The target was the tRNA-specific adenosine deaminase of Escherichia coli O6:H1.

Target sequence: MSEVEFSHEYWMRHAMTLAKRAWDEREVPVGAVLVHNNRVIGEGWNRPIGRHDPTAHAEIMALRQGGLVMQNYRLIDATLYVTLEPCVMCAGAMIHSRIGRVVFGARDAKTGAAGSLMDVLHHPGMNHRVEITEGILADECAALLSDFFRMRRQEIKAQKKAQSSTD

Starting minibinder sequence: SLSDREQDEFLDALDKLADKMEHYFDYYFLYDFLNAGGNQTIDMIEELLRQIDEYEYLMDDEDREYARQLRRYLRKMRRARQ

Predicted starting complex, target first:
Amino acid sequence: MSEVEFSHEYWMRHAMTLAKRAWDEREVPVGAVLVHNNRVIGEGWNRPIGRHDPTAHAEIMALRQGGLVMQNYRLIDATLYVTLEPCVMCAGAMIHSRIGRVVFGARDAKTGAAGSLMDVLHHPGMNHRVEITEGILADECAALLSDFFRMRRQEIKAQKKAQSSTD
Amino acid sequence: SLSDREQDEFLDALDKLADKMEHYFDYYFLYDFLNAGGNQTIDMIEELLRQIDEYEYLMDDEDREYARQLRRYLRKMRRARQ
């Protein structure tokens, strides 16, 4: 008997746990999981600041792990789950990897390349089409980002007040 | 440098504006901006305002008032450097 097919929400919750690892590392909390044949073949969370690597986005980490697991840079029929709309860099990596689908949570109005700033994935000049499913746990994914930056703003205010008290 | 009160007013305005517009910020710029911990440079504040200005047409009057407060703070910093 084959395994039970898990929902997009199930896998997005897994990606959310990876986003929380980025939060714990003081990184912008984005997480990604790469799934092939109902199995995880790659996991990623944001770490560009800690790794000093401008390419160390959650999606890139997950795709690189998937390539190692599959022993192939072409990740045909894989689905990538990511908590935030992918940027231009990651959208390009998805096309090059030949994944079948990206599923994302929250939109990224400023830098999103799957429909917000631009649509790299469905540009008519591309030689591979990545199907898009958006809005899976969107409010929860957006809230994680909002909570992170609210915490940062609160920290800056507290640091300022403590500095004033010692002056 | 500017007074504690002036810095507090700036941070309050930023906080109010961010509550309404955070999805329009470049998250990595915002991360770096906040990590400066009160030591934001004139260049950083100019970049923040540039990002806010890209979406000024979506602002209501309250948002515009907070944006004006941030711009007043920038002008004060420029004068203090002279």
């Amino acid at each position: 008997m084959s395994e039970v097919e898990f929902s997009h929400e199930y896998w997005m919750r897994h990606a959310m746990t990876l986003a929380k690892r980025a939060w714990d590392e003081r990184e912008v909390p984005v997480g990604a999981v790469l799934v092939h044949n109902n199995r995880v073949i790659g996991e990623g969370w944001n770490r560009p600041i800690g790794r000093h690597d401008p390419t160390a986005h959650a999606e890139i980490m997950a795709l690189r792990q998937g390539g190692l697991v599959m022993q192939n840079y072409r990740l045909i029929d894989a689905t990538l789950y990511v908590t935030l709309e992918p940027c231009v860099m990651c959208a390009g990596a998805m096309i090059h990897s030949r994944i079948g689908r990206v599923v994302f949570g929250a939109r990224d109005a400023k830098t999103g390349a799957a429909g917000s700033l631009m649509d790299v994935l469905h540009h008519p000049g591309m030689n591979h089409r990545v199907e898009i499913t958006e809005g899976i746990l969107a409010d929860e994914c957006a809230a994680l980002l909002s909570d992170f930056f609210r915490m940062r703003r609160q920290e800056i205010k507290a640091q300022k007040k403590a500095q004033s008290s010692t002056d | 440098s500017l007074s504690d009160r002036e810095q507090d007013e700036f941070l309050d305005a930023l906080d109010k504006l961010a509550d309404k517009m955070e999805h329009y910020f470049d998250y990595y710029f915002l991360y770096d901006f906040l990590n400066a911990g009160g030591n934001q440079t004139i260049d950083m504040i100019e970049e923040l305002l540039r990002q806010i200005d890209e979406y000024e047409y979506l602002m209501d009057d309250e948002d515009r008032e907070y944006a004006r407060q941030l711009r007043r703070y920038l002008r004060k910093m420029r004068r203090a450097r002279q």

Every structure and every effect on binding described here was computed, not measured.

## Trial 1: D8S and D15A

We began with D8S and D15A, both in the binder's first helix, and predicted binding was far weaker. In the starting design, Asp8 formed a salt bridge with the target's Lys160, while Asp15 paired with its Arg153 and Lys157. With serine and alanine in their places, the binder could no longer be positioned reliably. Losing negative charge opposite this basic target helix was the likely cause, though the mutations were not tested separately. The starting design remained our template, the best design so far.

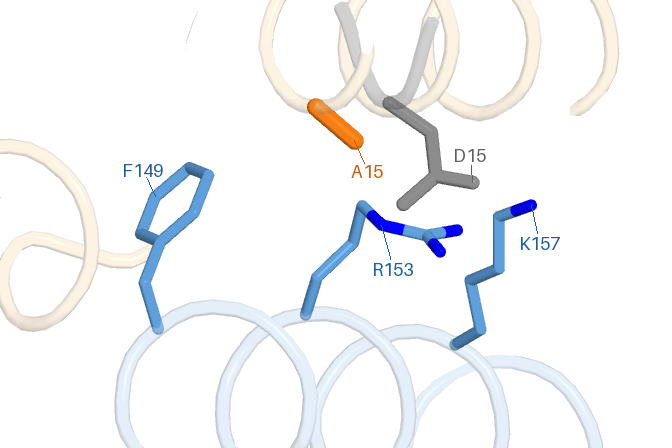
D15A beside target Phe149, Arg153 and Lys157, with the old side chain in gray, the new one in orange and the target's residues in blue. The close-ups each come from a single predicted structure, whose polar contacts are dashed; the text counts only contacts that most of the models share.

## Trial 2: Y31N

Y31N, in the second helix, was expected to enhance affinity. Tyr31 had hydrogen-bonded to the backbone of the target's Arg26 and rested against Arg26, Val28, Ile49 and Phe148. Asparagine kept that hydrogen bond and lay against Val28, Phe148 and Phe149. Nearby, the binder's Tyr27 gained contact with target Val28, although a few first-helix interactions were lost. Perhaps the compact amide supplied the same bond while letting its neighbors settle closer. This variant became the template.

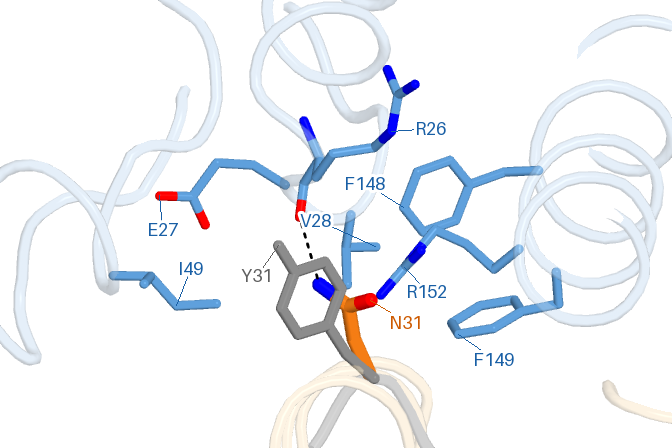
Y31N among target Arg26, Val28, Ile49, Phe148 and Phe149.

## Trial 3: Y28E and N31Q

Together, the second-helix mutations Y28E and N31Q were predicted to be harmless, with no real gain. Glutamate gave up the tyrosine's packing against target Asn46 and Pro48, but kept a hydrogen bond to Asn46 and added one to His57. Gln31 still bonded to the target's Arg26 backbone and also reached Arg152. New polar interactions may have offset the lost packing, and we kept the template.

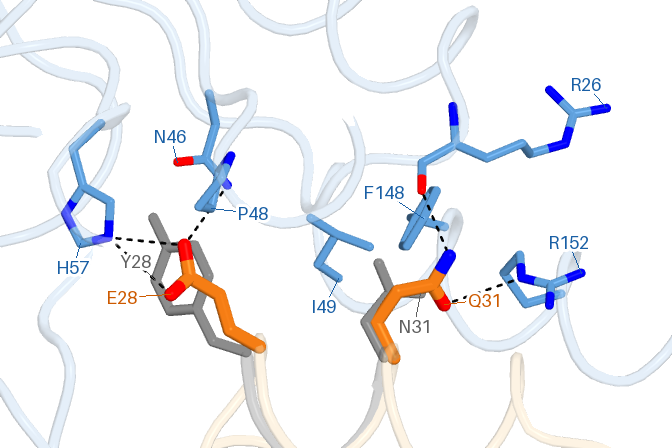
Y28E and N31Q with target Arg26, Asn46, Pro48, His57 and Arg152.

## Trial 4: D12Y and D32I

The calculation disfavored D12Y combined with D32I. In the first helix, Asp12 had formed a salt bridge with target Lys157, whereas tyrosine only brushed Arg153. In the second, Ile32 made firmer contact with target Ile49 than aspartate had, but the binder's Tyr28 lost touch with target Pro48. The added hydrophobic contact apparently could not repay those losses, so neither mutation was kept.

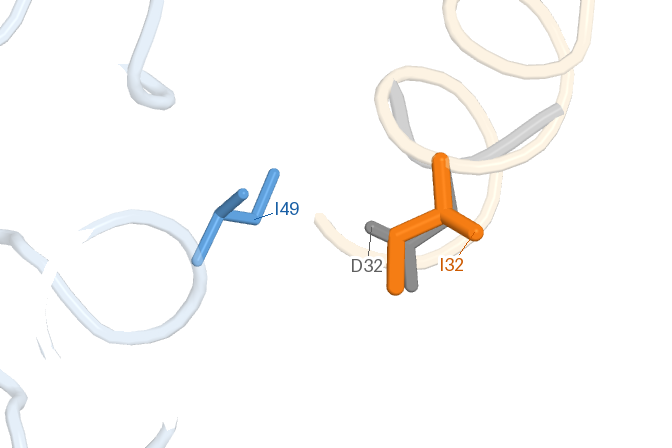
D32I next to target Ile49.

## Trial 5: E22W and L30K

With E22W and L30K, the design was predicted to bind far worse. Glu22, in the first helix, had only grazed target Ala109 in the template, while Leu30, in the second, sat against target Phe149. The variant had no trustworthy placement, leaving us no new contacts to read. A charged lysine could be costly against that aromatic ring, and a bulky tryptophan might not fit, but we could not separate these possibilities. The template stayed.

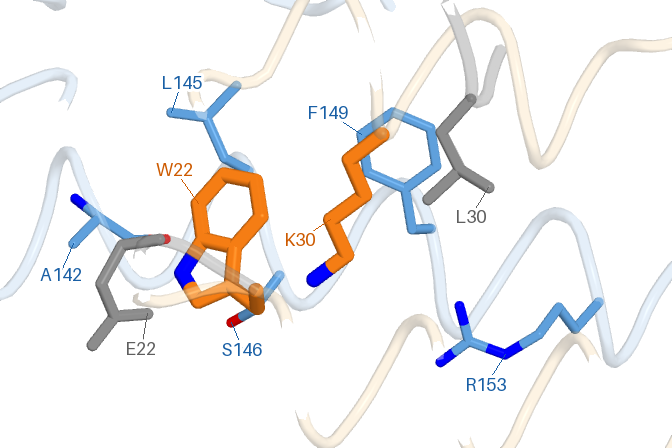
E22W and L30K laid onto the template's pose, near target Ala142, Leu145, Ser146, Phe149 and Arg153.

## Trial 6: Q51D

Over in the third helix, Q51D left predicted binding about the same. Glutamine had leaned against the target's Lys110, and aspartate turned that contact into a salt bridge. Why might that bring no benefit? A charge pair must compete with water, and the binder's Glu54 was already available to this lysine. We retained Gln51.

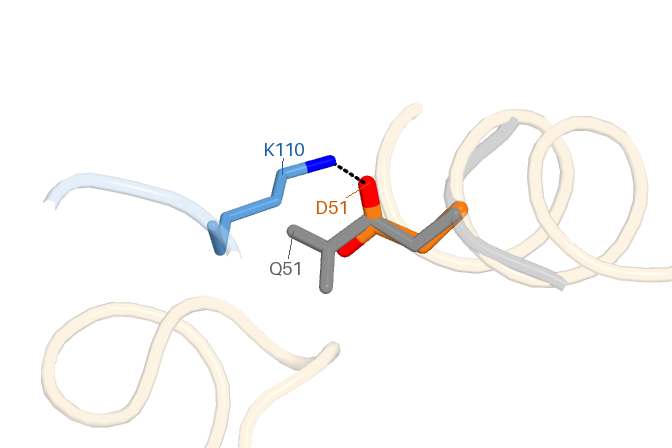
Q51D beside target Lys110.

## Trial 7: A18L and Y66L

Next came A18L and Y66L, a pair favored by the calculation. Ala18, in the first helix, had scarcely reached target Arg153, but leucine packed against it. Arginine has a hydrocarbon stem beneath its charged tip, so it can suit a nonpolar partner. The binder also gained salt bridges from Asp4 to target Lys160 and from Glu22 to target Arg153, while shedding some packing elsewhere.

Position 66, in the fourth helix, made no consistent target contact with either side chain. That made Leu18 the more obvious explanation, but no variant isolated it. Both mutations entered the template.

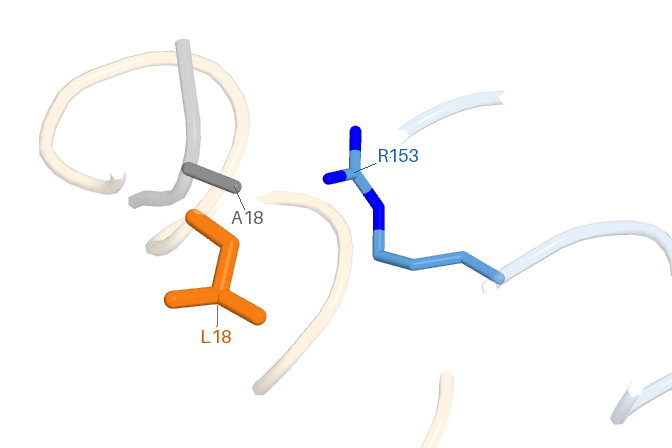
A18L beside target Arg153.

## Trial 8: L11E and N31Y

L11E together with N31Y was expected to reduce affinity. In the first helix, Glu11 replaced leucine's packing against target Lys160 with a salt bridge, while the binder's Asp4 and Gln7 lost their hold on that lysine. Tyr31 touched more of the target than asparagine had, yet the binder's Tyr27 lost contact with target Val28. This echoed the preference for asparagine in trial 2, although Glu11 may have contributed too. Neither mutation was carried forward.

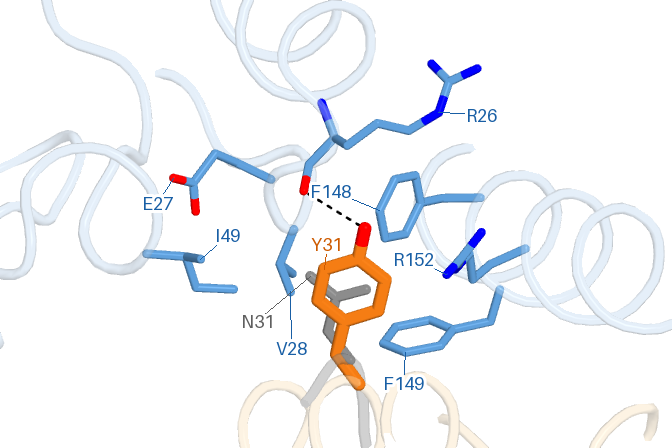
N31Y among target Arg26, Val28, Ile49, Phe148, Phe149 and Arg152.

## Trial 9: Y24H

Y24H, at the end of the first helix, made no appreciable difference to predicted affinity. Tyrosine and histidine both only skimmed the target's Ala109 and Lys110, which suggested that little depended on which ring sat there. The template kept Tyr24.

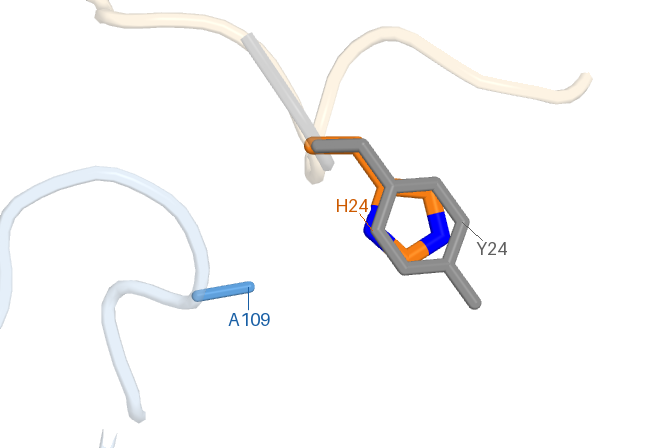
Y24H near target Ala109.

## Trial 10: L18Y

Predicted binding was weaker with L18Y. Where leucine had rested on target Arg153, tyrosine lay against Ser146 and Phe149. Other first-helix residues gained some packing, but the salt bridges from Asp15 to target Lys157 and from Asp19 to target Arg153 disappeared. One reading was that alanine had been too short here, while tyrosine was bulky enough to disturb the neighboring charge pairs. Leucine stayed.

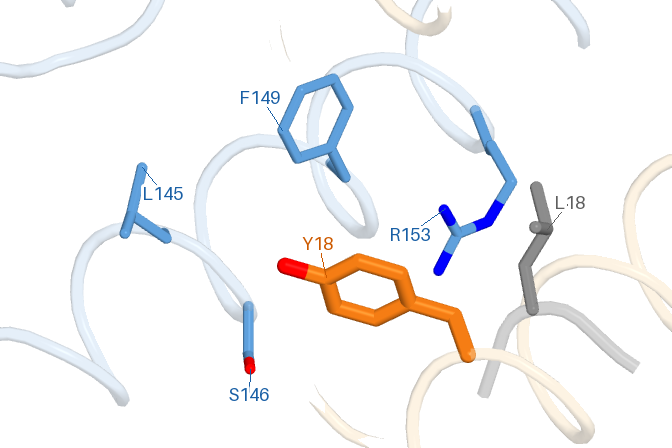
L18Y with target Leu145, Ser146, Phe149 and Arg153.

## Trial 11: Y27A and N31T

In the second helix, Y27A with N31T was predicted to be very harmful. Tyr27 had spread across the target's Val28, Leu84, Asp108, Leu145 and Phe149, and alanine reached only Val28 and Phe149. Thr31, meanwhile, lacked asparagine's hydrogen bond to the target's Arg26 backbone and its contact with Phe149. Uncovering a largely hydrophobic patch and removing a polar anchor could each have been costly. We left the template unchanged.

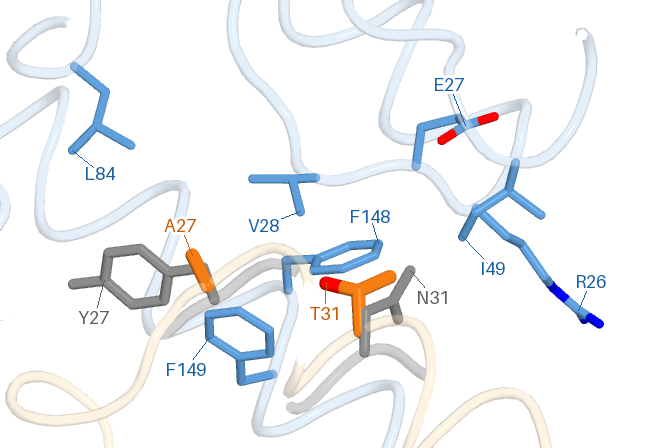
Y27A and N31T among target Arg26, Val28, Leu84, Phe148 and Phe149.

## Trial 12: H23P

H23P, near the end of the first helix, was predicted to be helpful. Histidine and proline each made only glancing contact with target Ala109, so their own contacts did not explain it. Their neighbors did change: Glu22 traded its salt bridge with target Arg153 for packing against Phe149, and Tyr24 settled onto target Ala109. Proline restricts the backbone and may have shaped the turn into the second helix. It joined the template.

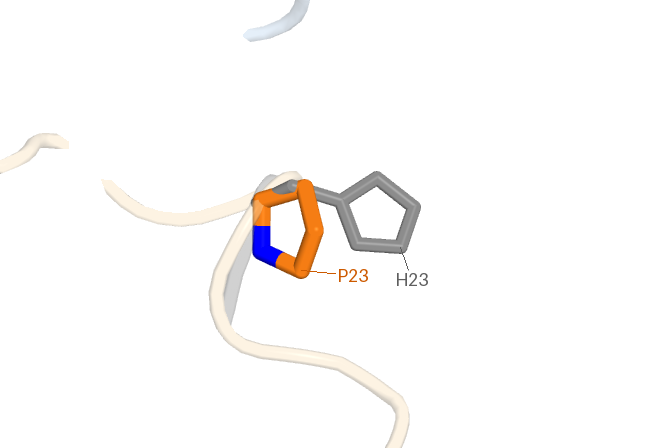
H23P, with no target residue close enough to be drawn.

## Trial 13: D32H and N35Q

The variant carrying D32H and N35Q, both in the second helix, was predicted to bind worse. His32, like the aspartate before it, hardly met target Ile49. Asn35 had hydrogen-bonded to target Arg152, whereas glutamine made only faint contacts, and the binder's Leu34 also slipped away from target Ile156. Glutamine's extra methylene may have carried the amide out of position, although an effect of His32 could not be excluded. Both were set aside.

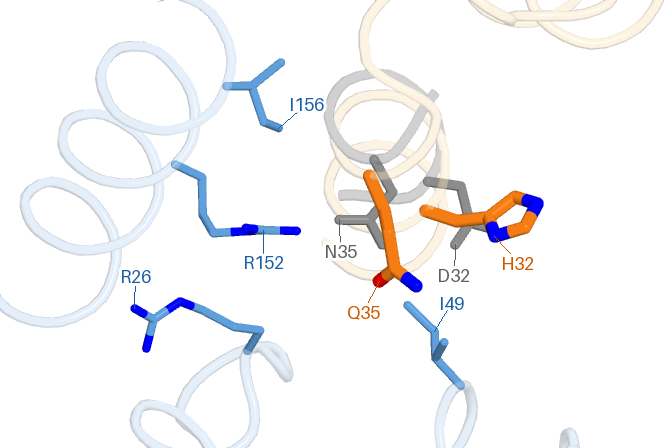
D32H and N35Q with target Arg26, Ile49, Arg152 and Ile156.

## Trial 14: P23I

P23I was disfavored by the calculation. Isoleucine, like proline, only grazed target Ala109, but the binder's Glu22 left target Phe149 and paired with Arg153 again. That reversed the switch seen in trial 12, supporting the idea that proline offered a backbone shape that histidine and isoleucine did not. We kept Pro23.

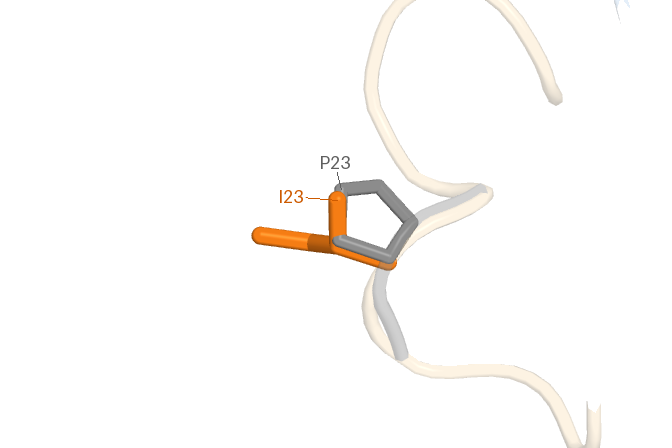
P23I, with no target residue near enough to appear.

## Trial 15: D26W

D26W, in the loop between the first and second helices, was expected to reduce affinity. Both side chains lay against target Thr111, so the contacts offered no explanation. Aspartate often stabilizes the start of a helix, a role tryptophan would fill poorly, but that remained conjecture. The template kept Asp26.

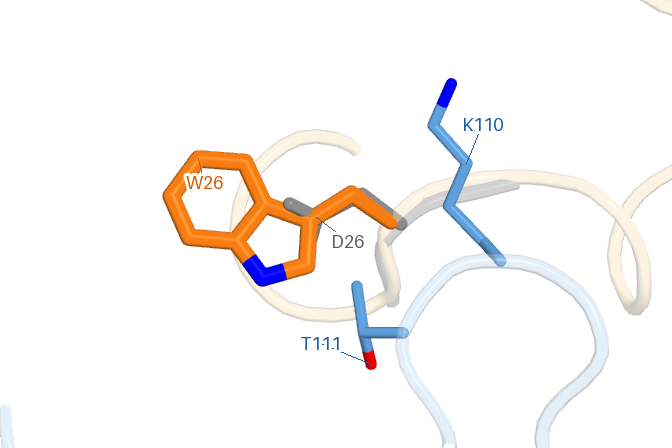
D26W beside target Lys110 and Thr111.

## What the predictions favored

The best design overall carried A18L, H23P, Y31N and Y66L, and was predicted to bind far better than the starting sequence.

Final sequence: SLSDREQDEFLDALDKLLDKMEPYFDYYFLNDFLNAGGNQTIDMIEELLRQIDEYEYLMDDEDRELARQLRRYLRKMRRARQ

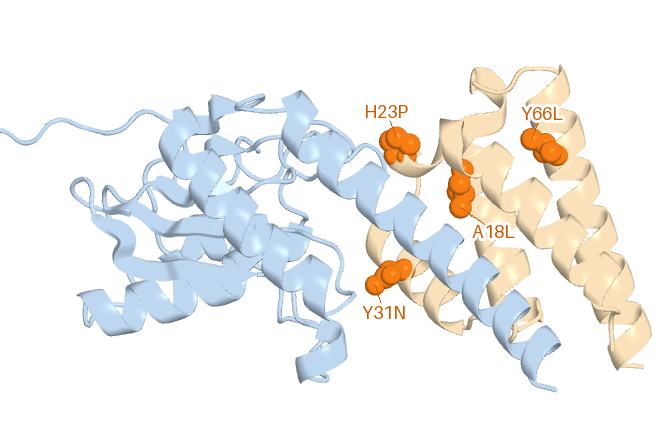
The whole final complex, with the target in pale blue, the binder in pale orange and the side chains that differ from the start as orange spheres.

So what did this target want from a binder? Along the first helix, the predictions favored acidic side chains at positions 8, 15 and 19, facing the target's Lys160, Lys157 and Arg153, with a medium-sized hydrophobic residue, leucine, at 18. Around the turn, they preferred proline at 23 and aspartate at 26, possibly for backbone shape.

On the second helix, the favored design placed aromatic Tyr27 on the target's patch of Val28, Leu84, Leu145 and Phe149, with nonpolar Leu30 and Leu34 also covering Phe149. Short amides at 31 and 35 hydrogen-bonded to the target's Arg26 backbone and to Arg152, respectively. There was room for variation at binder positions 24 and 51, and for Glu28 paired with Gln31.

The predictions argued against large aromatics at binder positions 18, 26 and 31. They argued most strongly against the paired mutations that neutralized Asp8 and Asp15, put tryptophan at 22 with lysine at 30, or removed the Tyr27 ring along with the Asn31 amide.